A helical minibinder against a MaoC-like protein

The binder covered a patch made mostly of loops, with short stretches of helix at one side, on a MaoC-like domain-containing protein from a Clostridiaceae bacterium. The surface mixed exposed hydrophobic side chains and glycines with charged and polar groups.

Target sequence: MYFEEYKIGTQYQVPTVQLTEQEIIDFAKKFDPRPLHIDHAEAAKSRFGGIIASGFHTISACWGEWVKMKIDAEHLVAGMRIDSAEWLKPVYPLDRLDGVVTIADKKILSKNKYGAVSFYLEVKNQNDDIALKITGTAMFKCQP

Starting binder, 70 residues: SREEIRKLRQIIAELEMILREVQRYLAASSDPEVKENLRKRIARLQKDLRFHRRELRREKARTGEDGDDQ

All structures and binding effects here were predicted by computation, with no experimental measurement. Each candidate was built on and compared with the best design so far, called the reference. Substituted residues are the binder's, and the partners they contact are the target's.

The first candidate was L15E+L38I+R44S. Leu15, on helix 1, lay against Leu94; on helix 2, Leu38 covered Ala44 and Gly49, while Arg44 rested on Tyr92 and paired with Asp95. It ranked far lower, with no reliable binding mode. A carboxylate facing leucine was one plausible cost, though any of the changes could have mattered.

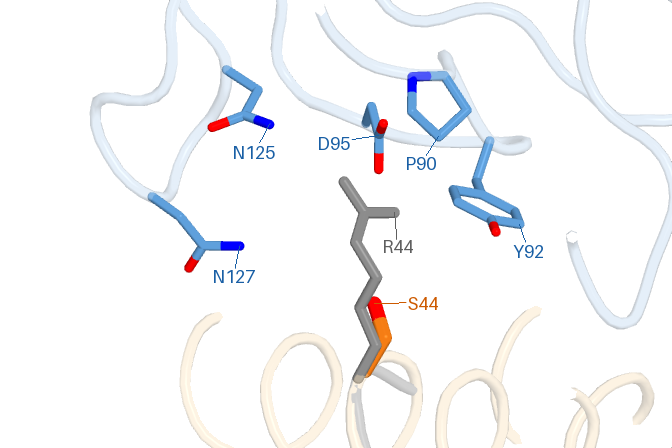
R44S overlaid on the earlier pose near target Tyr92 and Asp95, with the old side chain gray, the new one orange and target residues blue. Only one of the repeated predictions is pictured each time, with dashes for its possible hydrogen bonds; the description keeps to bonds found in a majority of the models.

N37E+R41H altered helix 2, where Asn37 touched Arg47 and Arg41 lay across Gly49 and Tyr92. Predicted affinity fell sharply, and the binder could not be placed with confidence. Histidine may have been too short to fill the arginine's place.

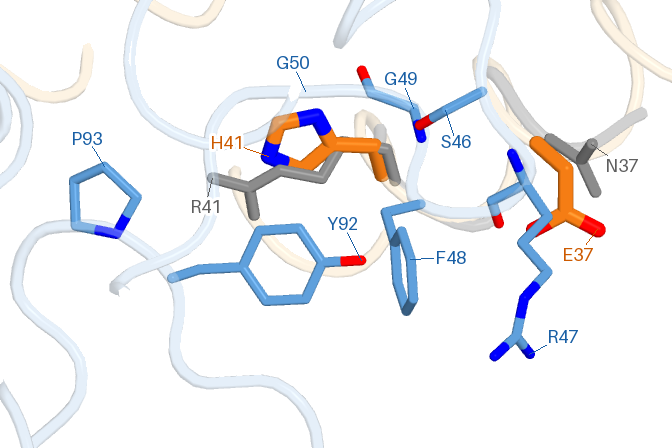
R41H and N37E beside target Arg47, Gly49 and Tyr92.

I11N+R41D+H52Q changed that same arginine, along with Ile11, which contacted Leu94, and His52, which hydrogen-bonded to Gln18. This candidate ranked much lower and had no dependable pose. A short, charged aspartate seemed poorly suited to covering glycine and an aromatic ring.

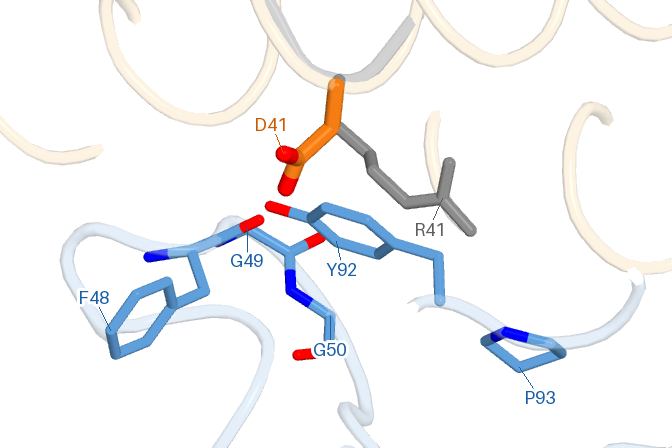
R41D overlaid on the earlier pose near target Gly49 and Tyr92.

In L15W+V22A+F51Y, the original residues were Leu15 against Leu94, Val22 grazing Gly49, and Phe51 against Arg96. Predicted affinity was far lower, and the docking became uncertain. Tryptophan might have crowded Leu94, but its effect was not isolated.

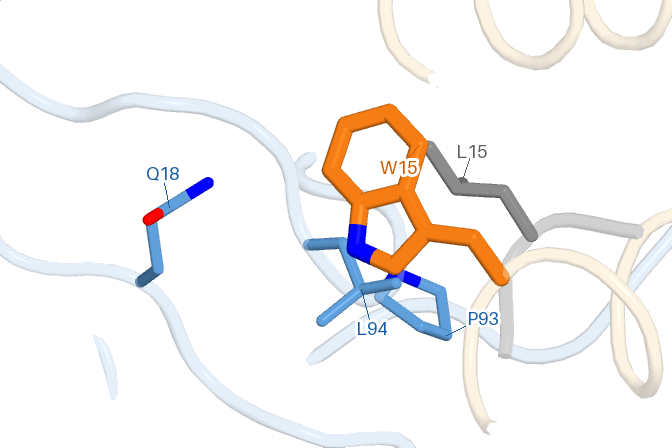
L15W beside target Pro93 and Leu94.

I11T+E21R involved helix 1, where Ile11 touched Leu94 and binder Glu21 sat close to the target's own Glu21. It ranked higher and became the reference. Arg21 formed a salt bridge with target Glu21 and both hydrogen-bonded to and lay against His40. Thr11 kept the Leu94 contact and added a hydrogen bond to Gln18. Elsewhere, binder Phe51 reached Gln126, while binder Lys47 lost its hydrogen bond to Asn127. Relief of charge repulsion was a likely benefit, though the threonine may have shared the credit.

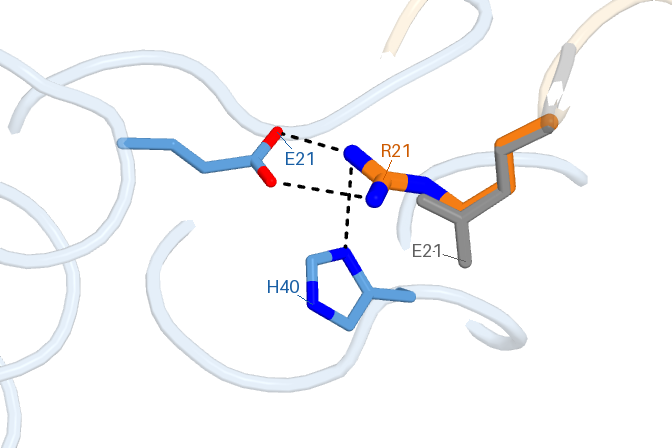
E21R beside target Glu21 and His40.

E14I+L15V+R41K came next. Glu14 contacted Thr20 and Leu94 and hydrogen-bonded to the backbone of target Glu21; Leu15 adjoined Leu94, and Arg41 spanned Gly49 and Tyr92. The candidate ranked far below the reference, without a credible pose. Keeping the charge at position 41 was not enough, and the new beta-branched residues may have weakened helix 1.

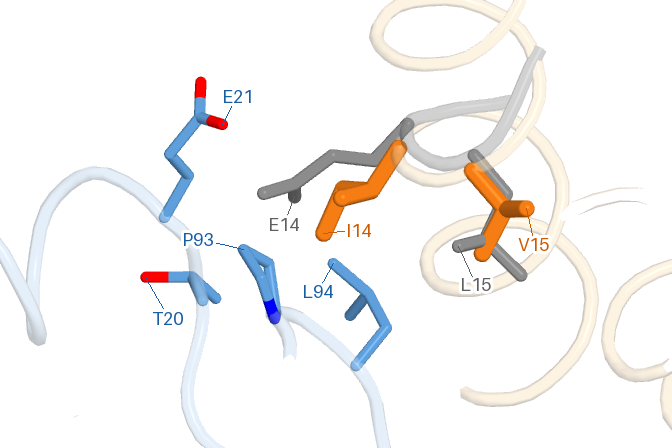
E14I and L15V overlaid on the earlier pose near target Thr20, Glu21 and Leu94.

N37D+L38E put acids in place of Asn37, next to Arg47, and Leu38, over Ala44 and Gly49. Predicted affinity dropped steeply. Asp37 still touched Arg47 but formed no salt bridge, and Glu38 only brushed Ala44. Losing the leucine's nonpolar cover was the more likely cause.

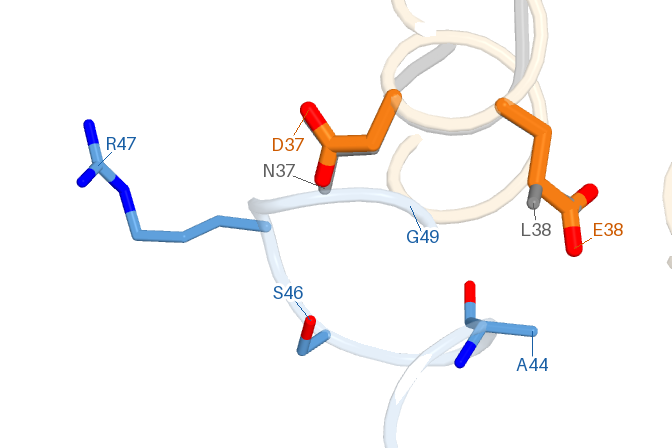
N37D and L38E beside target Ala44, Arg47 and Gly49.

R21K+L38T replaced the same leucine and the arginine that engaged target Glu21 and His40. It ranked much lower. Lys21 preserved the salt bridge but missed His40, and Thr38 scarcely reached Gly49. Binder Asn37 gained a hydrogen bond to the Arg47 backbone, but binder Thr11 lost Gln18 and Leu94, and binder Ile18 lost target Glu21. Helix 1 appeared to have loosened.

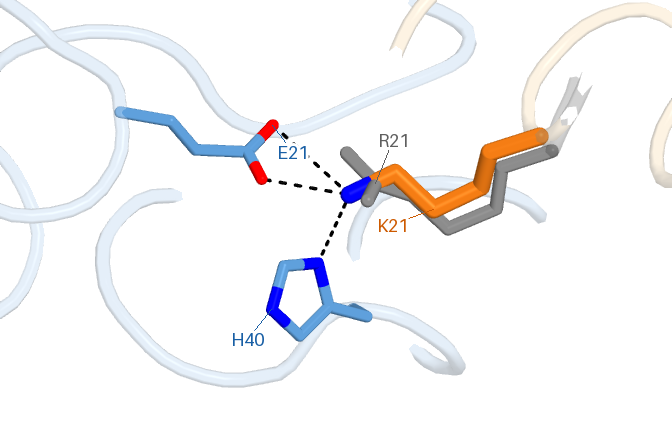
R21K beside target Glu21 and His40.

E14V+L15F+R44L changed Glu14, which met Thr20, Leu94 and the target Glu21 backbone, Leu15 beside Leu94, and Arg44 at Tyr92 and Asp95. Predicted affinity was far lower. Val14 and Phe15 both touched Leu94, but the backbone hydrogen bond and the Asp95 salt bridge were gone, and Leu44 hardly met Tyr92. Binder Thr11 and Ile18 shed the same contacts as in the preceding candidate, although binder Lys47 regained its bond to Asn127. Added hydrophobicity apparently could not replace a good fit.

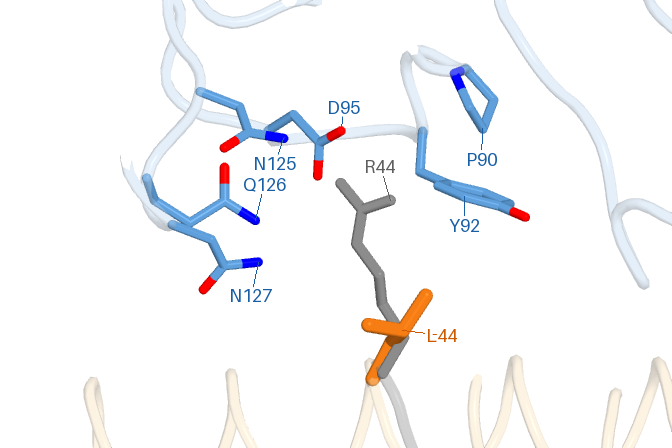
R44L beside target Tyr92 and Asp95.

Y25V+F51T exchanged aromatic residues: Tyr25 lay over His40, Ala41 and Ala44, and Phe51 over Arg96 and Gln126. The candidate ranked lower. Val25 just skimmed Ala44, Thr51 had no lasting partner, and binder Arg21 lost its hydrogen bond to His40. The smaller side chains probably could not span the gap to the target.

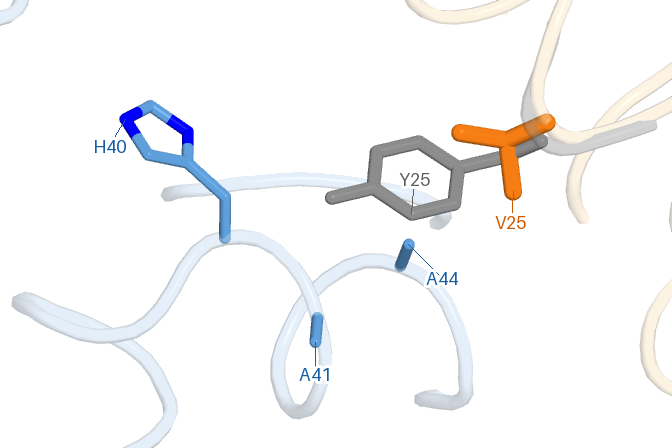
Y25V beside target His40, Ala41 and Ala44.

R21P+V22I+E55R altered Arg21 at target Glu21 and His40, Val22 at the edge of Gly49, and Glu55, which formed a salt bridge with Arg96. A large fall in predicted affinity followed. Pro21 made no stable contact, Ile22 stayed marginal, Arg55 brought positive charge close to Arg96, and binder Thr11 lost its bond to Gln18. Both a proline within the helix and the new repulsion were plausible causes.

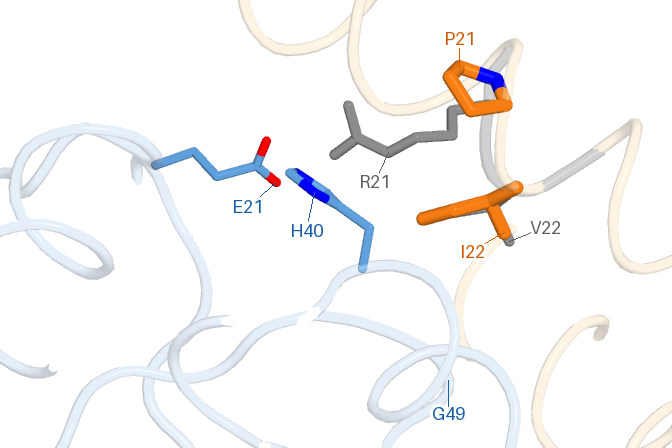
R21P and V22I beside target Glu21, His40 and Gly49.

In I18A+R41M+F51M, Ile18 had contacted target Glu21 and Pro93, Arg41 had covered Gly49 and Tyr92, and Phe51 had met Arg96 and Gln126. It ranked far lower, and no trustworthy complex emerged. Alanine may have left a hollow over Pro93, and flexible methionines may have been poor stand-ins for flat groups.

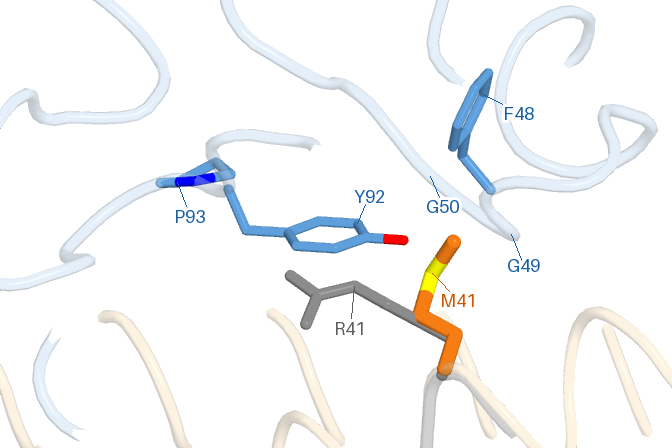
R41M overlaid on the earlier pose near target Gly49 and Tyr92.

K7N+E14Y+N37Q replaced Lys7, lightly touching Gln18; Glu14, by Thr20, Leu94 and the target Glu21 backbone; and Asn37, against Arg47. Predicted affinity was again much lower, with the binder's placement unresolved. As with the other replacements of Glu14, loss of its backbone hydrogen bond was a possible but unproven reason.

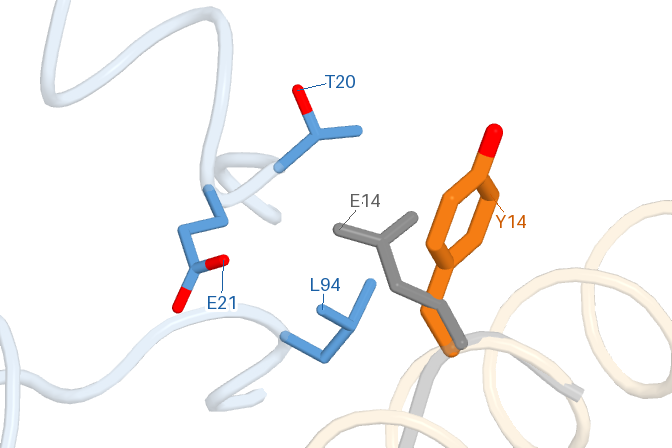
E14Y overlaid on the earlier pose near target Thr20, Glu21 and Leu94.

R21Q+R44Q neutralized the arginines that engaged target Glu21 and His40, and Tyr92 and Asp95, respectively. It ranked about level with the reference, which was retained. Gln21 still lay against His40, and Gln44 hydrogen-bonded to Asn127. Binder Lys47 and His52 gained bonds to Asn127 and Gln18, while binder Thr11, Arg41 and Phe51 lost Gln18, Gly49 and Gln126, respectively. Neither salt bridge seemed indispensable, perhaps because new polar contacts compensated. The earlier gain may thus have owed more to removing an acid than to adding a base.

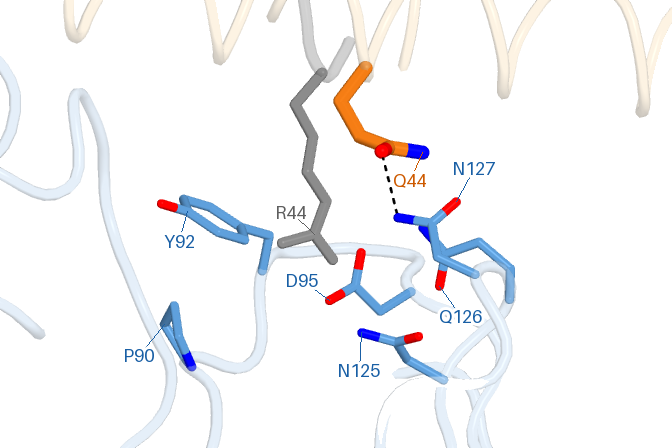
R44Q beside target Tyr92, Asp95 and Asn127.

L15H+R21T+K47T changed Leu15 on Leu94, Arg21 at target Glu21 and His40, and Lys47 against Asn127. The candidate ranked far lower and yielded no convincing pose. Histidine may have suited Leu94 poorly, and threonine probably lacked the reach to meet His40.

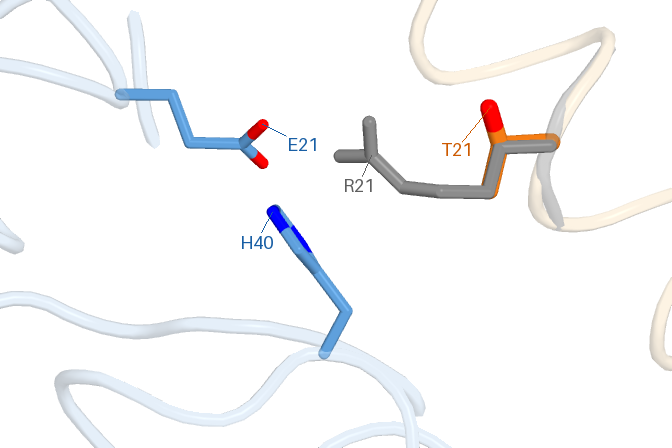
R21T overlaid on the earlier pose near target Glu21 and His40.

R41Y+H52F+A61I lay entirely on helix 2. Arg41 covered Gly49 and Tyr92, His52 by now only grazed Gln18, Leu94 and Arg96, and Ala61 had no regular partner. Predicted affinity was higher, and this became the reference, with Thr11 and Arg21 carried along. Tyr41 kept Gly49 and Tyr92 and extended to Gly50, Phe52 settled against Arg96, and Ile61 stayed clear of the target. Glycines leave backbone exposed, so a broad, flat ring may have fitted better than the histidine, aspartate, lysine or methionine tried there. The individual contributions were not separated.

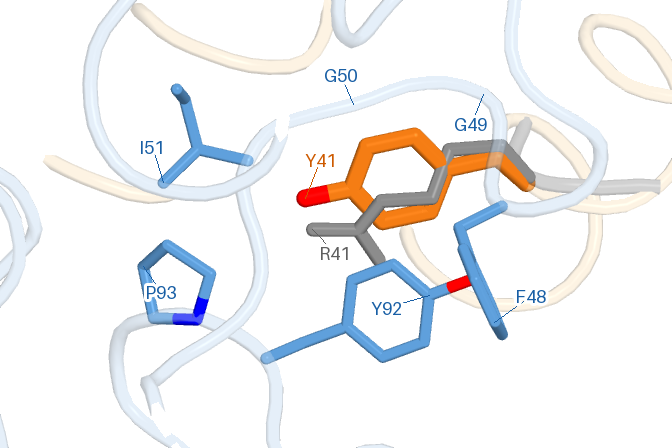
R41Y beside target Gly49, Gly50 and Tyr92.

L15Q+N37P+D48N replaced Leu15 on Leu94, Asn37 on Arg47, and Asp48, which hydrogen-bonded to Gln126 and Asn127 close to the like-charged Asp95. It ranked lower. Gln15 kept Leu94 and bonded to the Pro93 backbone, Pro37 still touched Arg47, and Asn48 held Gln126 but not Asn127. Binder Val34 lost its contact with Lys45. Proline may have disturbed helix 2 enough to outweigh any relief of repulsion.

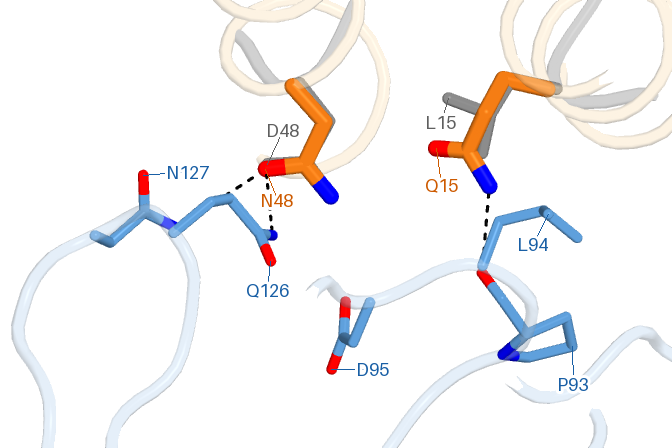
D48N and L15Q beside target Pro93, Leu94, Asp95 and Gln126.

The best design overall was I11T+E21R+R41Y+H52F+A61I. It ranked far higher than the start, with a confidently predicted interface.

Final sequence: SREEIRKLRQTIAELEMILRRVQRYLAASSDPEVKENLRKYIARLQKDLRFFRRELRREKIRTGEDGDDQ

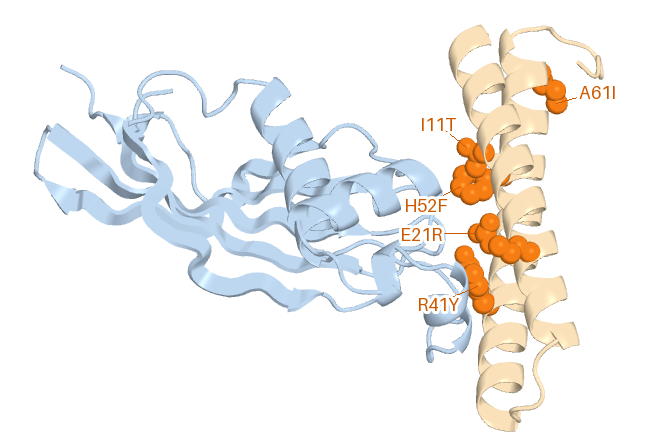
The final complex, with the target pale blue, the binder pale orange and side chains that differ from the start as orange spheres.

Since substitutions always came in groups, the preferences at single positions remained inferences. On helix 1, the predictions favored Thr11, Glu14, Leu15 and Ile18 gathered around target Gln18, Pro93 and Leu94. They also favored a long, polar, non-acidic residue at 21, such as arginine or glutamine, facing target Glu21 and His40, and an aromatic at 25 over target His40, Ala41 and Ala44.

On helix 2, they favored leucine at 38 over target Ala44 and Gly49, tyrosine at 41 across target Gly49, Gly50 and Tyr92, and a long polar residue at 44. Target Arg96 was best served by phenylalanines at 51 and 52 and an acid at 55. The predictions argued against like charges facing target Glu21 or Arg96, prolines within the helices, and small or acidic replacements for the side chains covering the nonpolar patches.